Side-chain requirements of a minibinder for segregation and condensation protein B

The site considered here on segregation and condensation protein B from Chloroflexota mixes aliphatic and aromatic side chains with charged groups, spread over helices, strands and loops. A binder has to cover the nonpolar surface without crowding it, while leaving polar groups access to water or to another hydrogen-bonding partner.

Target sequence: MEILARIEALLFVSAGPISIQQLASALEISARELEQAIQQLDAQYQDRGLRLQKSTAGYQLVSAPEAAKDIERFLGLEEITQLSRAGLEVLAIIAYQQPITRPLVDSVRGVNSDSVLRTLLRHGLIEEVGRSEGPGRPFLYTTTTDFLSYFGLGSLQDLPPLQIDSEGALSQKPDPEIHREVATLDE

Starting minibinder, 65 residues: SNPSTDALIQGLLDAWKRVIKRRARRLRAAGDAEGAREAAKQYRLAELLEAEFFGLPPPPYRAEV

All structures and effects on binding described here are computational predictions, and none has been measured. Each variant makes one change to the current lead, initially the starting design, and is compared with it.

1. Binding is evaluated for Y61W, which is predicted to hurt it. The change replaces a phenol with a larger indole in the binder's C-terminal loop. Neither this variant nor the starting design can be placed reliably on the target, so contacts cannot explain the decline. Y61 stays.

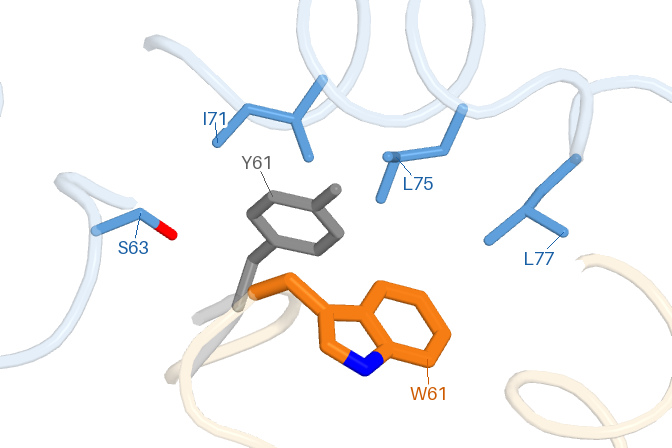
Y61W, with the old side chain in gray, the new one in orange, and target residues S63, I71, L75 and L77 in blue. Here and below, any dashes link polar atoms that lie close in one sampled model; the description keeps to bonds found in a majority of the models.

2. The change L12F is made in the binder's first helix, and predicted binding stays about the same. One large hydrophobic side chain replaces another, but the binding geometry is uncertain with either, so little can be said about their fit. L12 is kept.

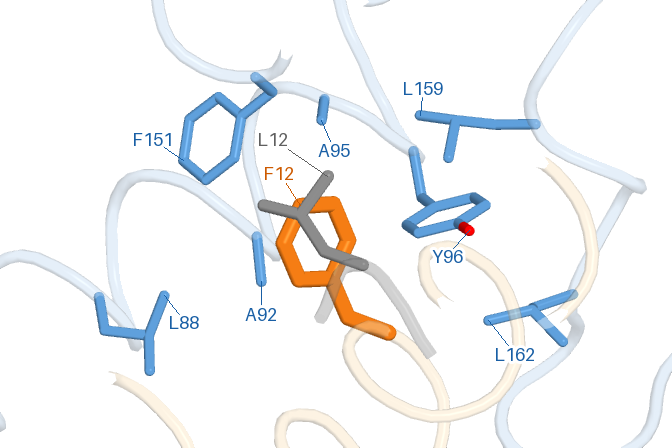
L12F, shown with target residues including A92, Y96, F151 and L159.

3. R62V merits a look because it improves predicted binding. Where the starting design has no dependable placement, this variant settles with its new loop valine against the target's Q60, V62 and R180. A short, branched, nonpolar residue plausibly suits the strand bearing target Q60 and V62 better than a long, flexible cation does. The variant becomes the current lead.

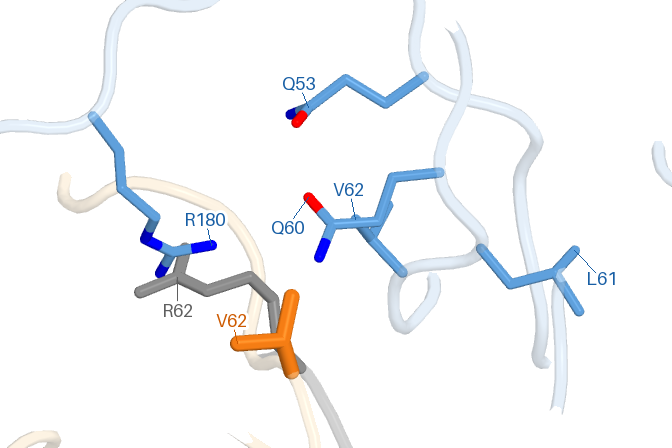
R62V, shown with target residues Q53, Q60, L61, V62 and R180.

4. The expected effect of G11Y on affinity is detrimental. In the current lead, G11 of the first helix only grazes the target's Y96, P160 and Q172, and with tyrosine there the complex no longer has a well-defined arrangement. The helix may pass too close to the target to admit a ring, and the glycine is retained.

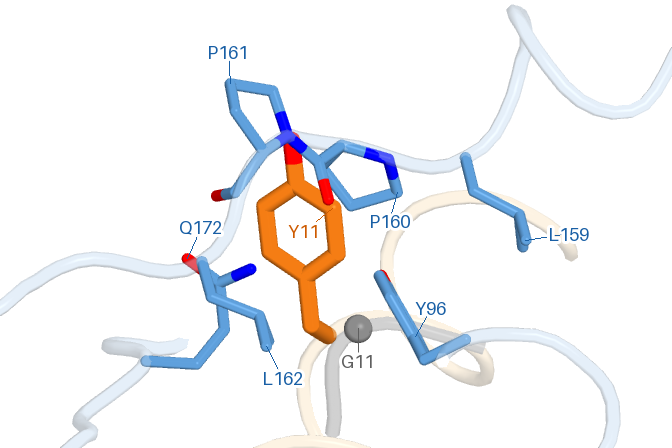
G11Y, laid onto the earlier design's pose, with target residues including Y96, P160 and Q172.

5. Summed up in a word, the prediction for L12A is worse. The binder's L12 rests against a hydrophobic group formed by the target's A92, F147 and F151, whereas the alanine variant cannot be positioned with confidence. Since phenylalanine is tolerated in variant 2, albeit in a poorly defined complex, the position probably needs more nonpolar bulk than a methyl group supplies. L12 again stays.

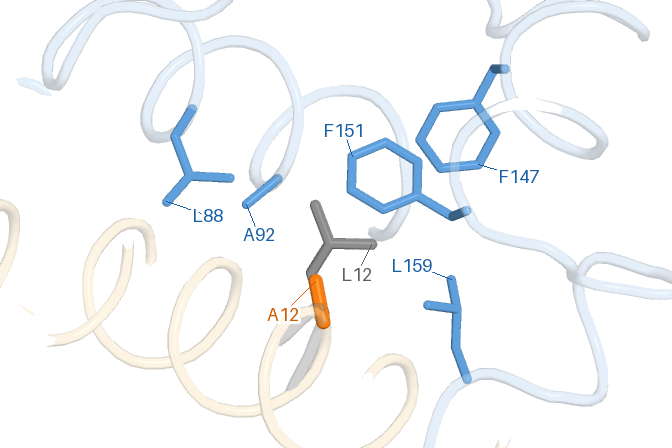
L12A, superimposed on the earlier design's pose, with target residues L88, A92, F147, F151 and L159.

6. The L49F variant's modelled grip on the target is no tighter or looser than before. L49, in the second helix, makes only glancing contact with the target's I80, T81 and L83, while phenylalanine lies against T81 and L88. Elsewhere, binder A7 moves from target Q172 to L170, and binder D14 loses a hydrogen bond to the backbone of target D175. Gains and losses may cancel, and the change is not carried forward.

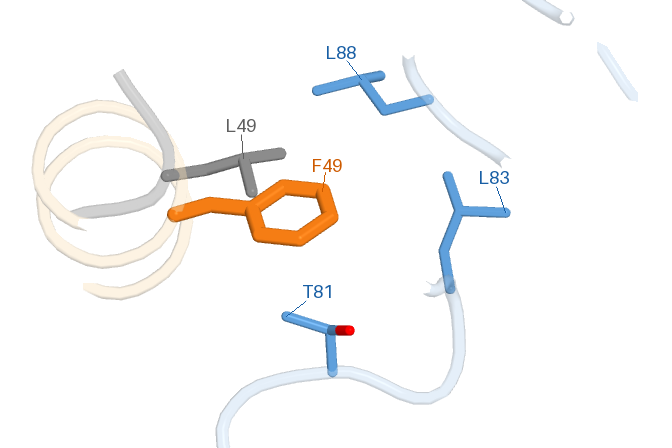
L49F, shown with target residues T81, L83 and L88.

7. When W16M is evaluated, it helps predicted binding by a large margin. The tryptophan, in the first helix, contacts the target's Y150 and F151, and methionine keeps only F151. Nearer the binder's N-terminus, S4 gains contact with target I164 and a hydrogen bond to the backbone of G168. Binder A7 trades target S171 and Q172 for L170, and binder Q10 also leaves Q172. One reading is that a slimmer, flexible side chain lets the whole helix seat better. The current lead is now W16M/R62V.

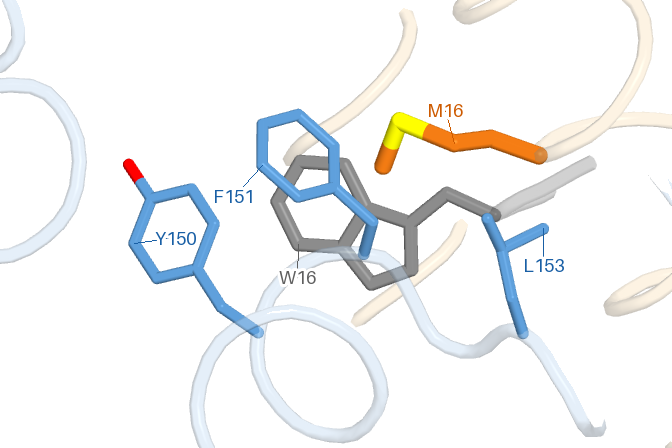
W16M, shown with target residues Y150, F151 and L153.

8. The second helix receives F53Y, and the computed outcome is essentially no change. Both rings lie against the target's R85 and L88, and both residues hydrogen-bond to R85 through their backbone. Tyrosine adds contact and a hydrogen bond with target E89, but binder T5 loses its own bond to that glutamate. Binder I9 also shifts from E89 to target A92, which binder L12 leaves. This looks like an exchange of partners without net gain, and F53 stays.

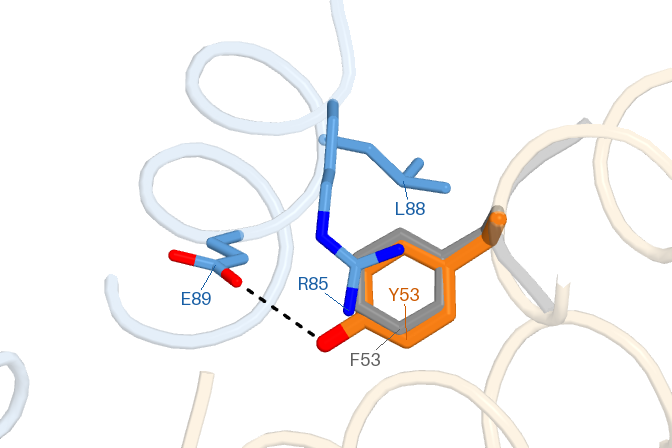
F53Y, shown with target residues R85, L88 and E89.

9. A7I merits a look because it leaves predicted binding where it is. Alanine and isoleucine at this first-helix position both touch the target's L170, and in the variant binder L8 reaches it too. There appears to be room for a larger nonpolar group but little reward for one, and the current lead keeps A7.

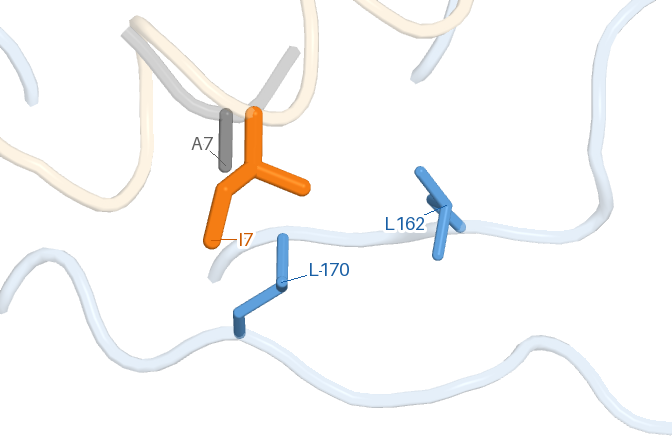
A7I, shown with target residues L162 and L170.

10. For T5V, no effect on affinity is expected. Valine preserves this first-helix threonine's contacts with the target's E89 and I93 but cannot hydrogen-bond to E89. Binder F53 gains contact with E89, binder D6 comes near its like charge, and binder L12 loses target A92. Shape seems to matter more here than the hydroxyl, perhaps because water competes for the carboxylate. T5 is retained.

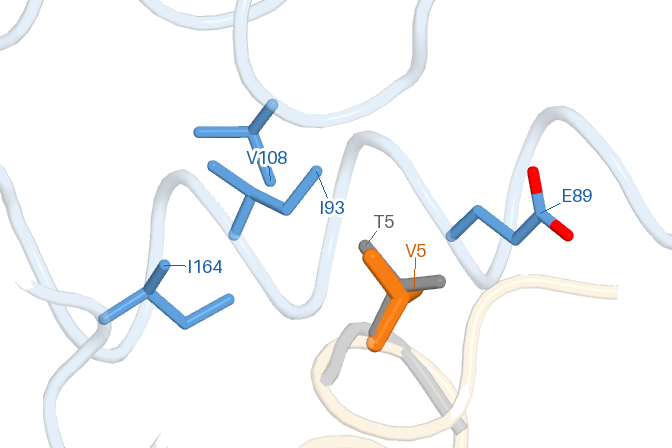
T5V, shown with target residues E89, I93, V108 and I164.

11. In a word, E64R is predicted to be neutral. This residue of the C-terminal loop touches the target's A15 as either glutamate or arginine. Tolerance of a charge reversal suggests that the contact owes little to electrostatics. The current lead is unchanged.

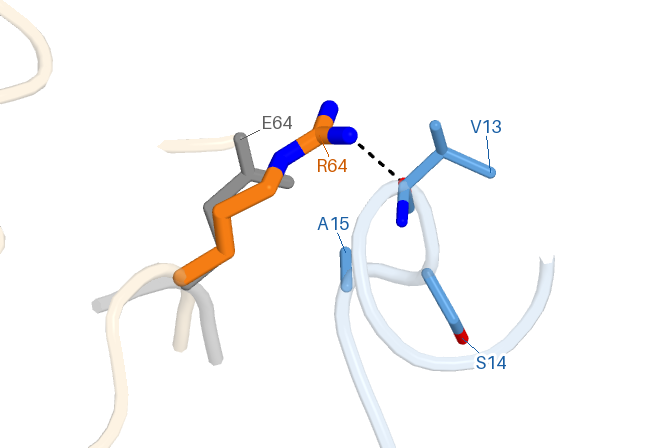
E64R, shown with target residues V13, S14 and A15.

12. The A63K variant is expected to hold the target about as tightly as the current lead does. A63, in the same loop, has no persistent partner, whereas lysine hydrogen-bonds to the backbone of target F12. Binder L8 also gains contact with target L170. The cost of ordering and partly desolvating a lysine may offset the new bond, and A63 stays.

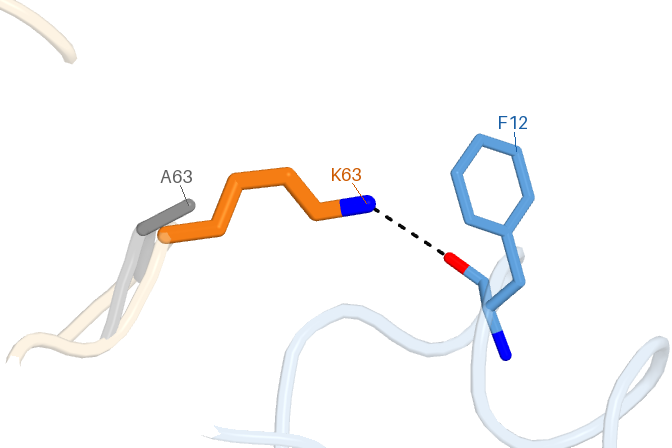
A63K, shown with target residue F12.

13. Binding is evaluated for K41A, which neither helps nor hurts in the prediction. K41, in the second helix, lies along the target's L75 and L77 and hydrogen-bonds to the L75 backbone. Alanine keeps only the contact with L75, which suggests that the lysine's other interactions contribute little on balance. The change is not adopted.

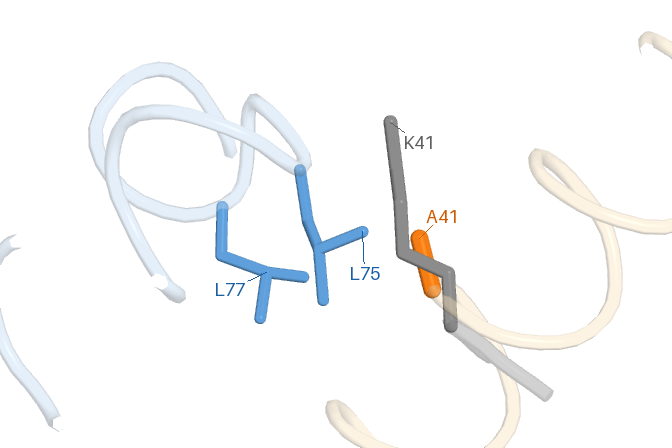
K41A, shown with target residues L75 and L77.

14. The change E64K is made, with no appreciable shift in computed binding. Lysine keeps the glutamate's contact with target A15 and adds a hydrogen bond to the backbone of target V13. As at position 63, an extra bond from a flexible loop side chain seems to be worth little. E64 remains.

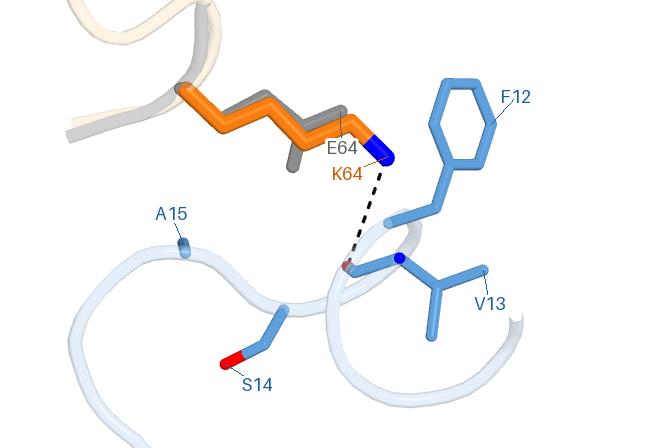
E64K, shown with target residues F12, V13, S14 and A15.

15. K41N is of interest because it does not move predicted binding. Like alanine, asparagine touches target L75 but gives up the backbone hydrogen bond and the contact with L77. Elsewhere, binder L49 gains target F151 and binder L12 loses A92, while target E89 loses its bond to binder T5 and lies closer to the like-charged D6. Position 41 appears largely indifferent to length and charge, and K41 stays.

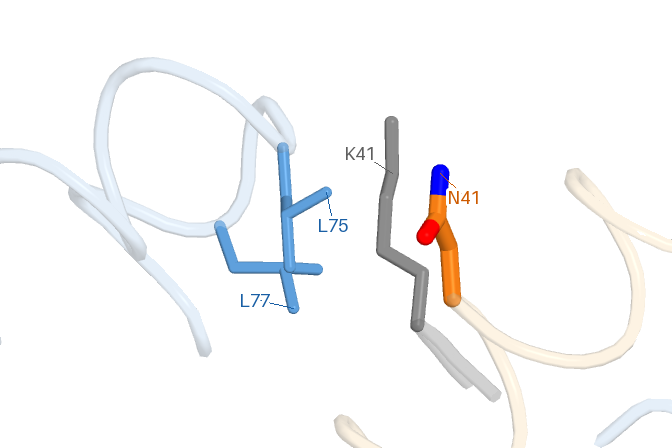
K41N, shown with target residues L75 and L77.

16. The expected effect of L48M on affinity is negligible. Leucine and methionine both rest against the target's E72 from the second helix. Two nonpolar residues of similar volume presumably do the same job, and L48 is kept.

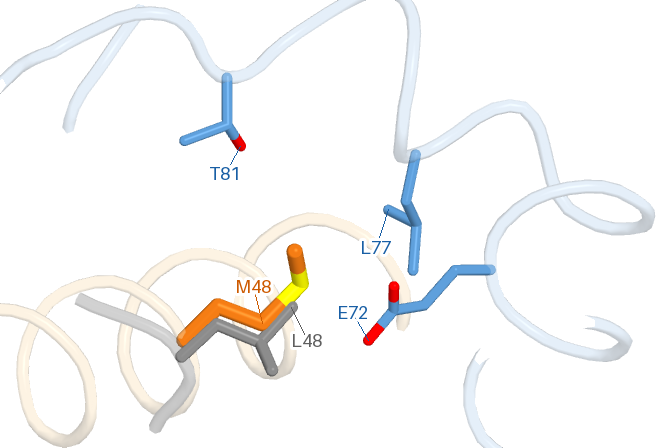
L48M, shown with target residues E72, L77 and T81.

17. The one-word summary of F53L is neutral, as modelled. Leucine retains the backbone hydrogen bond to target R85 but loses the ring's packing against R85 and L88. Binder D6 gains a salt bridge with R85 and binder L8 meets target L170, while binder L12 loses A92. The new contacts may compensate, or the ring may simply contribute little. F53 is retained.

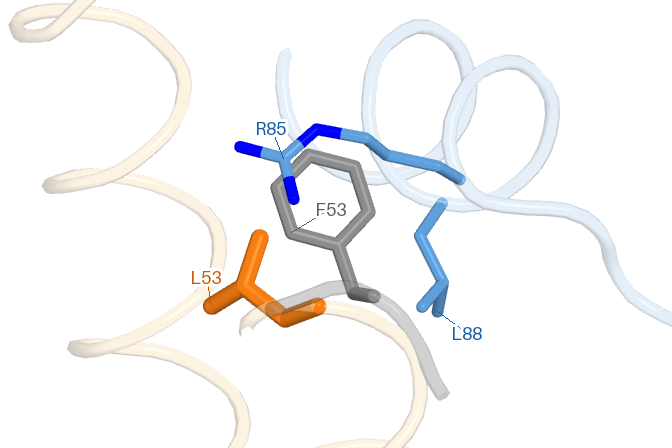
F53L, shown with target residues R85 and L88.

18. The R44F variant's predicted grip on the target is tighter than before. R44, in the second helix, touches only the target's L77, whereas phenylalanine also reaches A68 and I71, and binder L45 joins it against L77. At the other end of the site, binder S1 meets target E89 and binder D6 approaches that like charge. Hydrogen bonds from binder N2 to the target's V108 backbone and from binder T5 to E89 are lost, as is the contact of binder L12 with A92. Covering a nonpolar patch with an uncharged ring probably outweighs these losses, and the change is carried forward.

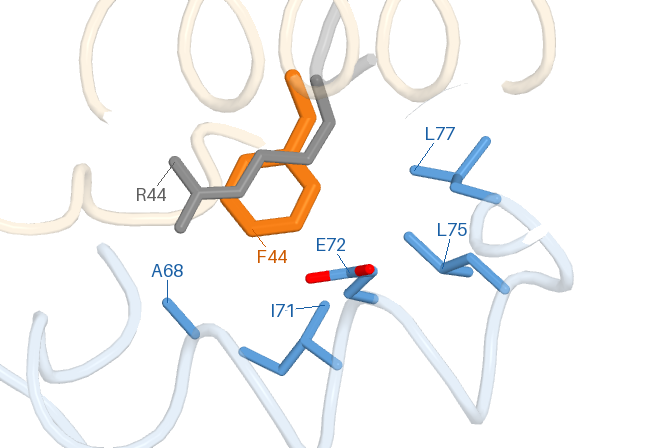
R44F, shown with target residues A68, I71, E72, L75 and L77.

The best design of the series is W16M/R44F/R62V. It is predicted to bind far better than the starting design, and its interface is modelled with confidence.

Final sequence: SNPSTDALIQGLLDAMKRVIKRRARRLRAAGDAEGAREAAKQYFLAELLEAEFFGLPPPPYVAEV

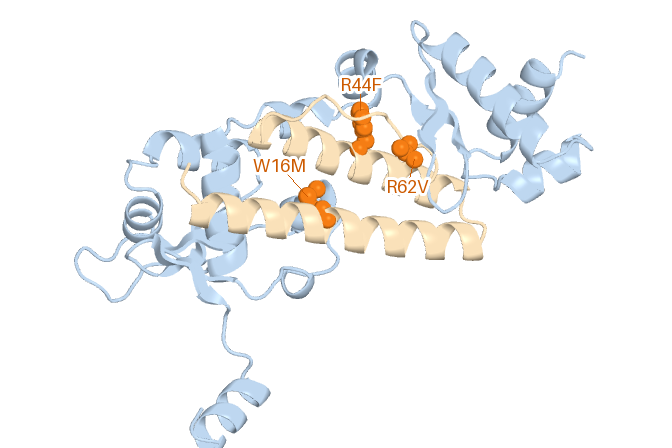
The whole final complex, with the target in pale blue, the binder in pale orange and the side chains that differ from the start as orange spheres.

The predictions favor a binder that brings nonpolar side chains of suitable size to three parts of this target. In the first helix, L8, L12 and M16 cover the surface formed by the target's I93, Y96, F151, L159, L162 and I164. Position 12 appears to need a large hydrophobic residue, position 16 does much better with methionine than with tryptophan, and position 11 does better with glycine than with tyrosine. In the second helix, phenylalanine is favored over arginine at position 44, facing the target's A68, I71 and L77. In the C-terminal loop, Y61 lies against target I71 and L75 and pairs its backbone with that of S63, while the binder's V62 meets the target's V62. Binder S4, R18, R23 and Q42 add hydrogen bonds to the target backbone, although their importance, like that of L8, is untested.

The choices to avoid, according to the predictions, are tryptophan at 16 or 61, tyrosine at 11, alanine at 12 and arginine at 44 or 62. Binder positions 5, 7, 41, 48, 49, 53, 63 and 64 tolerate the alternatives tried, and new side-chain hydrogen bonds at 53, 63 or 64 bring no computed benefit. What the predictions favor most is a hydrophobic side chain matched to the space available, which is not always the largest one.